The target was a nuclear transport factor 2 family protein from Acidobacteriaceae, possibly a single domain of it.

Target sequence: MVAQGAYMSLTAKDTFSQTKSQTTDEAFTRFLNSFGSPDWDTQLIQLMTEDVVMEFPFAPPARPQRLNGKEEVRTYFTELKRLIHIDSVSVVAIHKTTDPDVVIFQAEGKGRAIDTGLPFEPKYVDILTFRDGLLARWQDYWNPLTVLVALGAITLPGPQA

Starting binder sequence: MRFIINRAVLKFLRSRYSGDPDLLRRFDRLVDELLDEFRRSGREDDSRAIIAAIMAIMERLEA

Modelled complex:
């Protein structure tokens, strides 16, 4: 079986980790660039593996906890666009990890809930795992409090409501 | 949705050359010139074009 040996010899002078890091950096750059497009959702989907997984560790019980595959992600993005409008997004920080396939980023945005018109400034921590230059796993730690208040779904406890 | 190119994104792209001061200086100079050109043409908010152009600069530096 010669193909396995050929793969290793392709990177004889390059560290395997270094080559994967460069591929992941390029994929992450394309991921970020997608948000500059009016069809960002379509572009993000094209950058995903067929078996992509999205997870939402801080999602409340009534919202999706996990999405499997591009079609579930597409449906999620469609429903999200009916609920909120994001005017802008800025990256706060990008953290490369000891795993060359994994990138963490922090971002913040300005947006509003469509039905209520209430503005909110979401903040995100996201962990992205790439495989062969495509996004394979996306753990989106979105903050349910800011979004649910903007949607009018909850009222935060405080001195006077 | 408007995506904003900022210091964090530029720092990330720049980090590829962290071990080579000459490449860092060349990257910084070329990217500064590029950003000035986009600003002068009123395209400082064209994030897709800016990222694509920076990636082209990186390809040239690594050739």

All structures and binding effects here are model predictions, and experiments might show otherwise.

The first trial combined R48H and I51L in the binder's third helix. Arg48 had lain against the target's Asn33, Gly36 and Ser37 and hydrogen-bonded to Gln43, while Ile51 touched Asn33. Owing to the pair, the modelled complex strengthened, and both substitutions were kept. His48 hydrogen-bonded to the side chain and backbone of Asn33, and Leu51 reached Thr29 and Leu32 as well as Asn33. Both plausibly fitted this target helix more closely, but their contributions could not be separated.

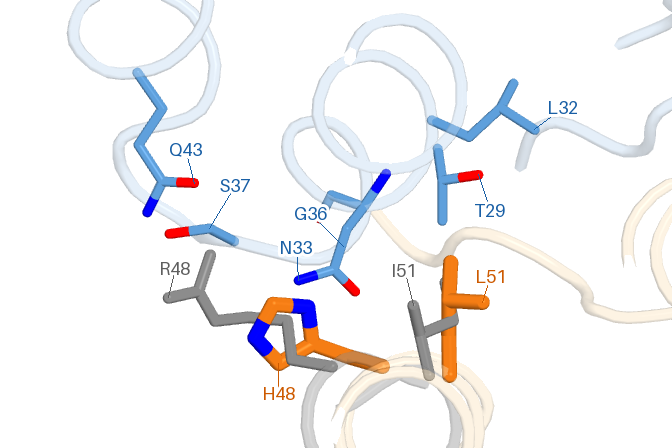
R48H and I51L near target Thr29, Leu32 and Asn33, with old side chains gray, new ones orange and target residues blue. Dashes in these pictures mark polar contacts in a single prediction; some don't hold up in repeat predictions, and the text doesn't count them.

R16V altered the binder's first helix, where Arg16 touched the target's Gln22 and formed a salt bridge with Glu26. With valine introduced, predicted affinity fell below that of the best design so far. Val16 touched the target's Phe16 instead, which probably could not make up for the lost charge pairing.

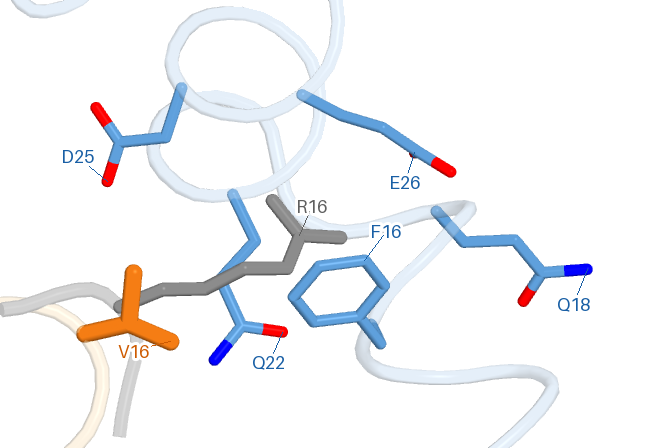
R16V with target Phe16, Gln22 and Glu26.

In the same helix, F12H replaced a ring that nestled among the target's Asp25, Phe28, Ile94 and Lys96. This variant was predicted to bind more weakly than the best design so far. His12 retained only Phe28 and Ile94, suggesting that a smaller, more polar ring filled this partly hydrophobic site less well.

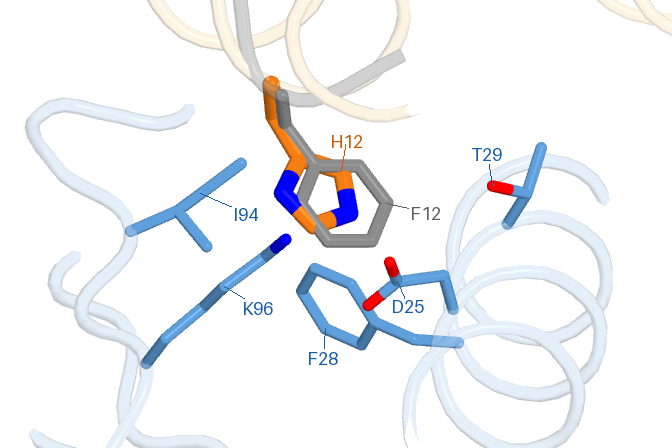
F12H with target Asp25, Phe28, Ile94 and Lys96.

L13I changed the neighbouring binder residue, which rested on the target's Thr29. The model suggested that the substitution hindered recognition. Ile13 only grazed Thr29, perhaps because isoleucine branches nearer the backbone and places its bulk differently.

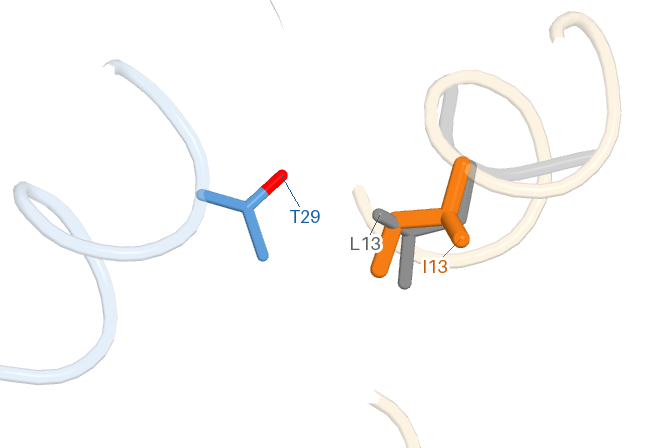
L13I beside target Thr29.

The next trial paired I4E in the binder's strand with M55L in its third helix. Ile4 had touched the target's Ser88 and Ser90 and formed a backbone hydrogen bond with Val89, while Met55 lay on Thr29. Together the substitutions weakened the computed complex. Glu4 kept the backbone bond and hydrogen-bonded to Ser90 but left Ser88, Leu55 still met Thr29, and binder Arg16 lost its packing against Gln22. Neither substitution could be blamed individually.

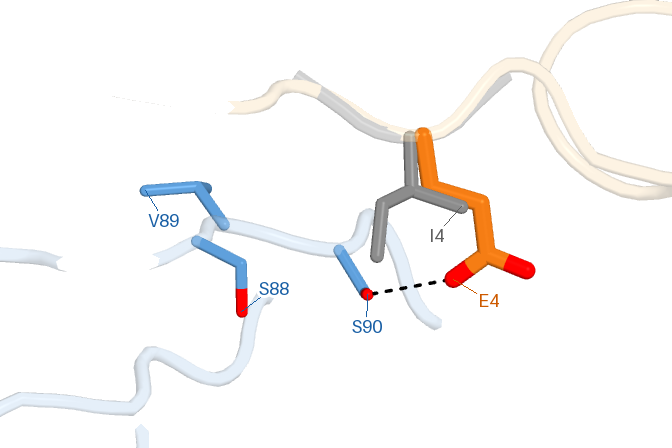
I4E with target Ser88, Val89 and Ser90.

R16H was then tried with E62W. Binder Arg16 touched Gln22 and paired with the target's Glu26, while Glu62, in the third helix, placed a like charge near that same glutamate. With both introduced, predicted affinity dropped. His16 stayed against Gln22 and hydrogen-bonded to Asp25, and Trp62 merely brushed Gln22 and Glu26. As with R16V, the salt bridge was gone, which may have outweighed any relief of repulsion, although the tryptophan could also have contributed.

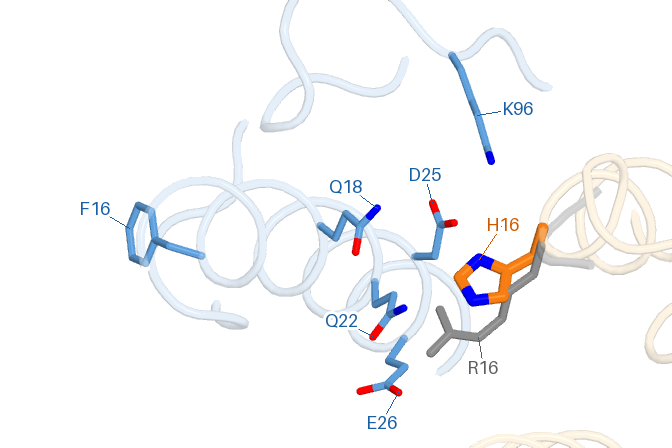
R16H with target Gln22, Asp25 and Glu26.

F3L changed a residue of the binder's strand that sat against the target's Leu32, Phe35 and Val91. The variant was a stronger predicted binder than the best design so far and took its place. Leu3 kept Leu32 and Phe35 but not Val91. Binder Arg2 also lost its packing on Ser88, and Val9 its packing on Leu32. Leucine may have fitted more comfortably than a rigid ring, but the contacts alone did not explain the gain.

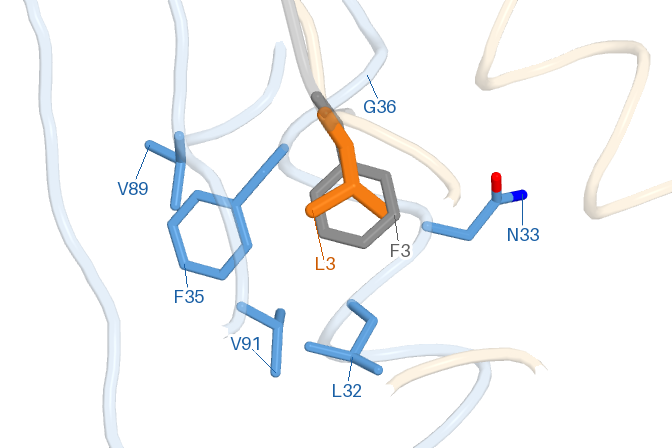
F3L with target Leu32, Phe35 and Val91.

L3I followed, replacing the new leucine that touched the target's Leu32 and Phe35. According to the model, this impaired recognition. Ile3 kept Phe35 but exchanged Leu32 for Val89. Since the two isomers are similarly hydrophobic, shape was the likely cause.

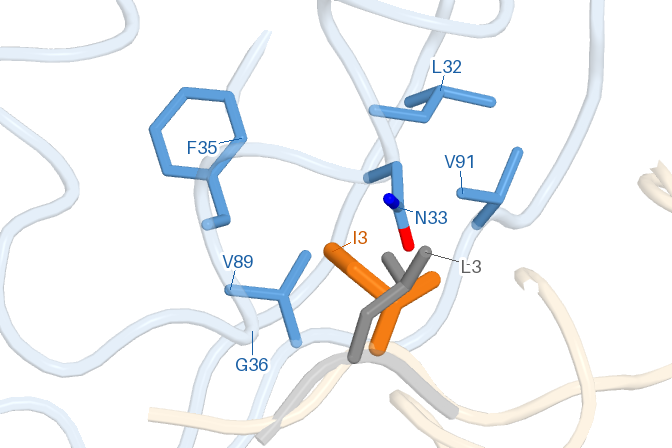
L3I with target Leu32, Phe35 and Val89.

L51N returned to the binder's third helix, where Leu51 spanned the target's Thr29, Leu32 and Asn33. Owing to this substitution, the modelled complex weakened greatly. Asn51 made only glancing contact with Asn33 and Gly36. Other contacts shifted too, with binder Ala8, Phe12 and Arg16 losing their packing on Val91, Lys96 and Gln22, respectively, despite a few gains elsewhere. A polar amide probably could not replace leucine's hydrophobic support.

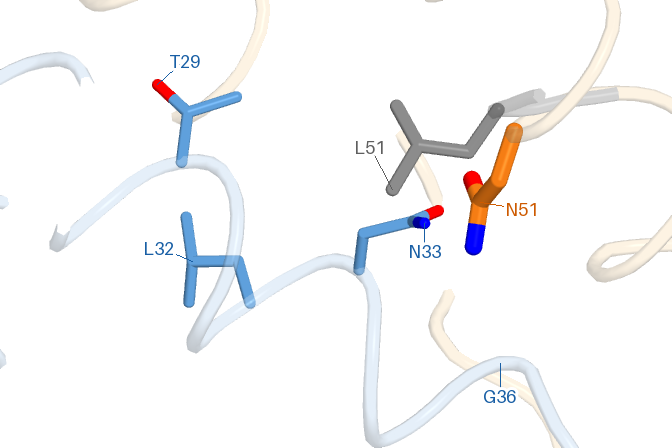
L51N with target Thr29, Leu32, Asn33 and Gly36.

V9D, in the binder's first helix, replaced a valine lying against the target's Val91. With aspartate introduced, computed affinity declined. Asp9 only skimmed the target strand from Val91 to Ile94, and binder Asn6 lost its hydrogen bonds to Ser90 and Val91, although Ile4 gained a backbone bond to Val91. A charge beside this largely nonpolar stretch was probably unfavorable.

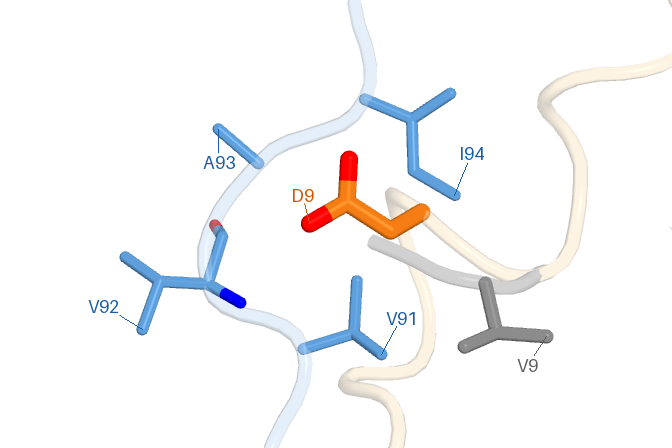
V9D with target Val91, Val92, Ala93 and Ile94.

M1Y altered the binder's N-terminal residue, which lay among the target's Phe35, Trp40, Ile86 and Val89. The variant was expected to bind less tightly than the best design so far. Tyr1 touched the same four residues, so the contacts offered no explanation, though flexible methionine may have adapted better to this hydrophobic cluster.

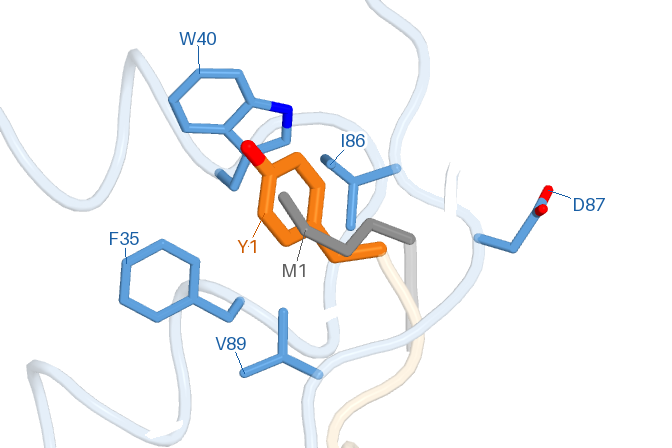
M1Y with target Phe35, Trp40, Ile86 and Val89.

S47G removed a side chain in the binder's third helix that lightly touched the target's Asn33 and Gly36. The model suggested that this enhanced recognition, and the substitution was carried forward. Gly47 made no lasting contact with the target. In the binder's strand, Arg2 regained its packing on Ser88 and Ile4 packed against Val89, while Leu3 left Leu32. Binder Ala8 also left Val91. Any benefit was probably indirect, perhaps through a small change in how the binder sat.

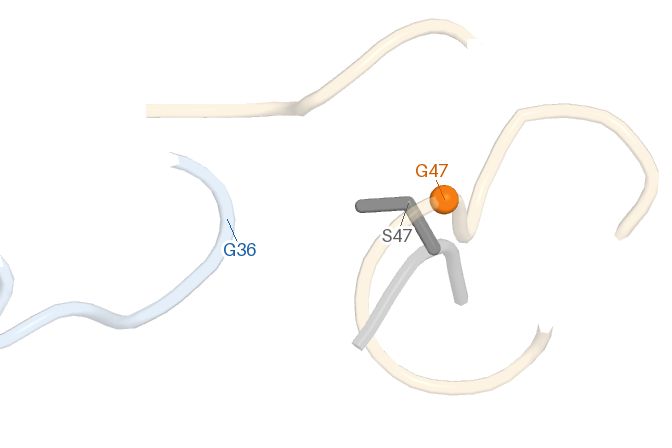
S47G beside target Gly36.

I4V shortened a binder strand residue that lay along the target's Ser88, Val89 and Ser90 and bonded to the backbone of Val89. The modelled complex remained about as stable as before, and Ile4 was retained. Val4 lost Ser88 but preserved the other contacts and the backbone bond. Both side chains are β-branched and suit a strand, so the extra methyl group apparently mattered little.

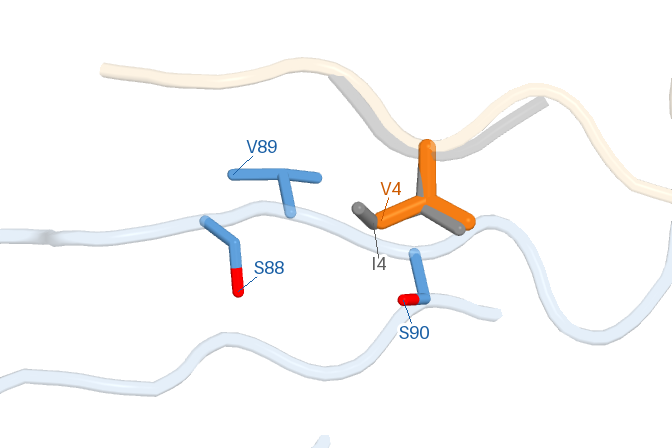
I4V with target Ser88, Val89 and Ser90.

A52S changed a residue in the binder's third helix that just reached the target's Asn33. With serine introduced, predicted affinity rose, and this became the best design so far. Ser52 hydrogen-bonded to Asn33. The small hydroxyl group probably turned a marginal contact into a useful one with little added bulk.

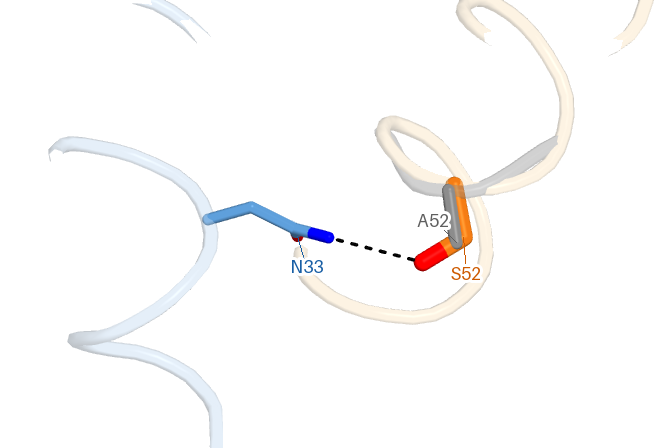
A52S beside target Asn33.

L51A trimmed the adjacent binder leucine, which covered the target's Thr29, Leu32 and Asn33. This variant was a far weaker predicted binder than the best design so far. Ala51 reached only Asn33, and binder His48 lost its packing against that residue. Taken with L51N, the result suggested that this position needed both hydrophobic character and sufficient size.

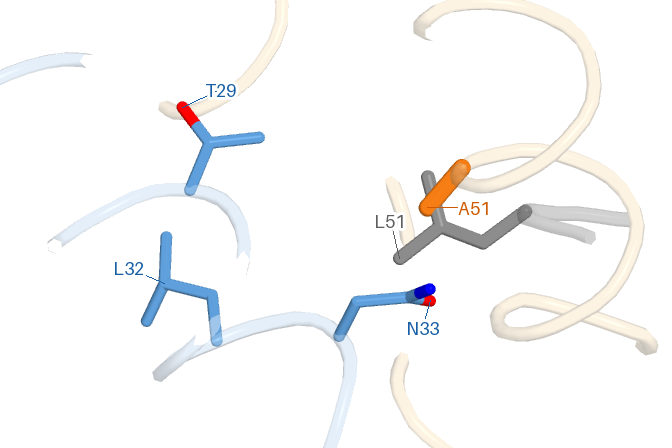
L51A with target Thr29, Leu32 and Asn33.

E62D shortened the acidic binder residue near the target's Glu26. The model suggested essentially no effect on recognition, and Glu62 stayed. Asp62 still placed a negative charge near Glu26, so any repulsion presumably persisted. Binder Arg16 lost its packing on Glu26 and its hydrogen bond to the Gln22 backbone, at no evident cost.

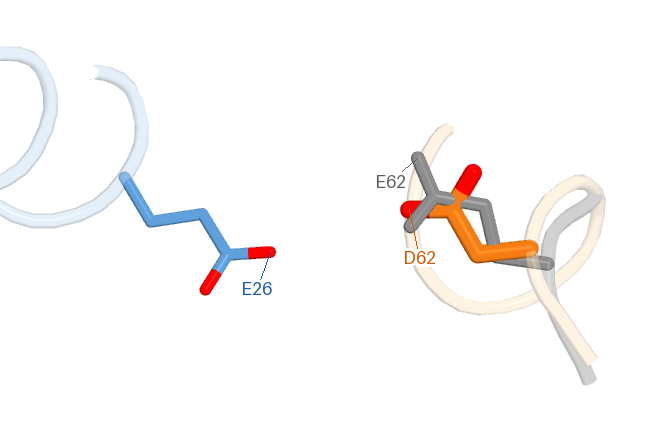
E62D beside target Glu26.

The best design overall carried F3L, S47G, R48H, I51L and A52S. It was predicted to bind far better than the starting design, and its interface was modelled with confidence.

Final binder sequence: MRLIINRAVLKFLRSRYSGDPDLLRRFDRLVDELLDEFRRSGREDDGHAILSAIMAIMERLEA

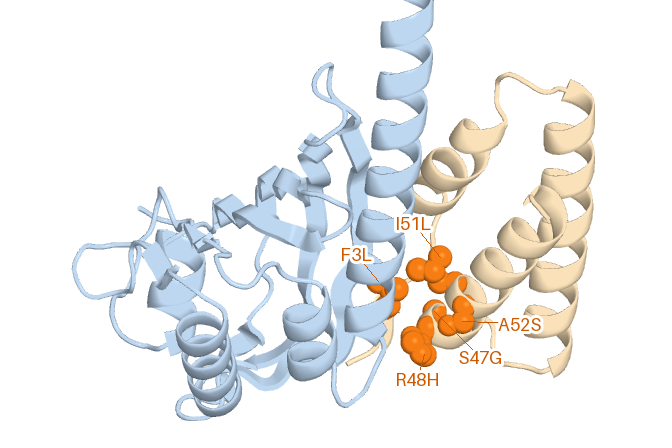
The final complex, with the target pale blue, the binder pale orange and side chains that differ from the start shown as orange spheres.

For this target, the predictions favor a binder that pairs with the exposed strand and covers the adjoining helix. Binder Arg2 and Ile4 supplied backbone hydrogen bonds to the target's Asp87 and Val89, and Asn6 bonded to Ser90 and Val91. Position 4 accepted isoleucine or valine. Around this pairing, the preferred hydrophobic residues were methionine at 1 against Phe35 and Trp40, valine at 9 against Val91, and phenylalanine at 12 against Phe28 and Ile94. Leucine was preferred at 3, although it was not a prominent contact in the final complex.

Along the target helix, the predictions favor leucine at binder position 13 against Thr29 and, above all, at 51 across Thr29, Leu32 and Asn33. They also favor arginine at 16 to pair with Glu26, glycine at 47, and serine at 52 to hydrogen-bond with Asn33. His48 bonded to Asn33 as well, but was never tested on its own. The changes to avoid are a small or polar residue at 51, a negative charge at 9, loss of the positive charge at 16, histidine at 12, tyrosine at 1, and isoleucine in place of leucine at 3 or 13.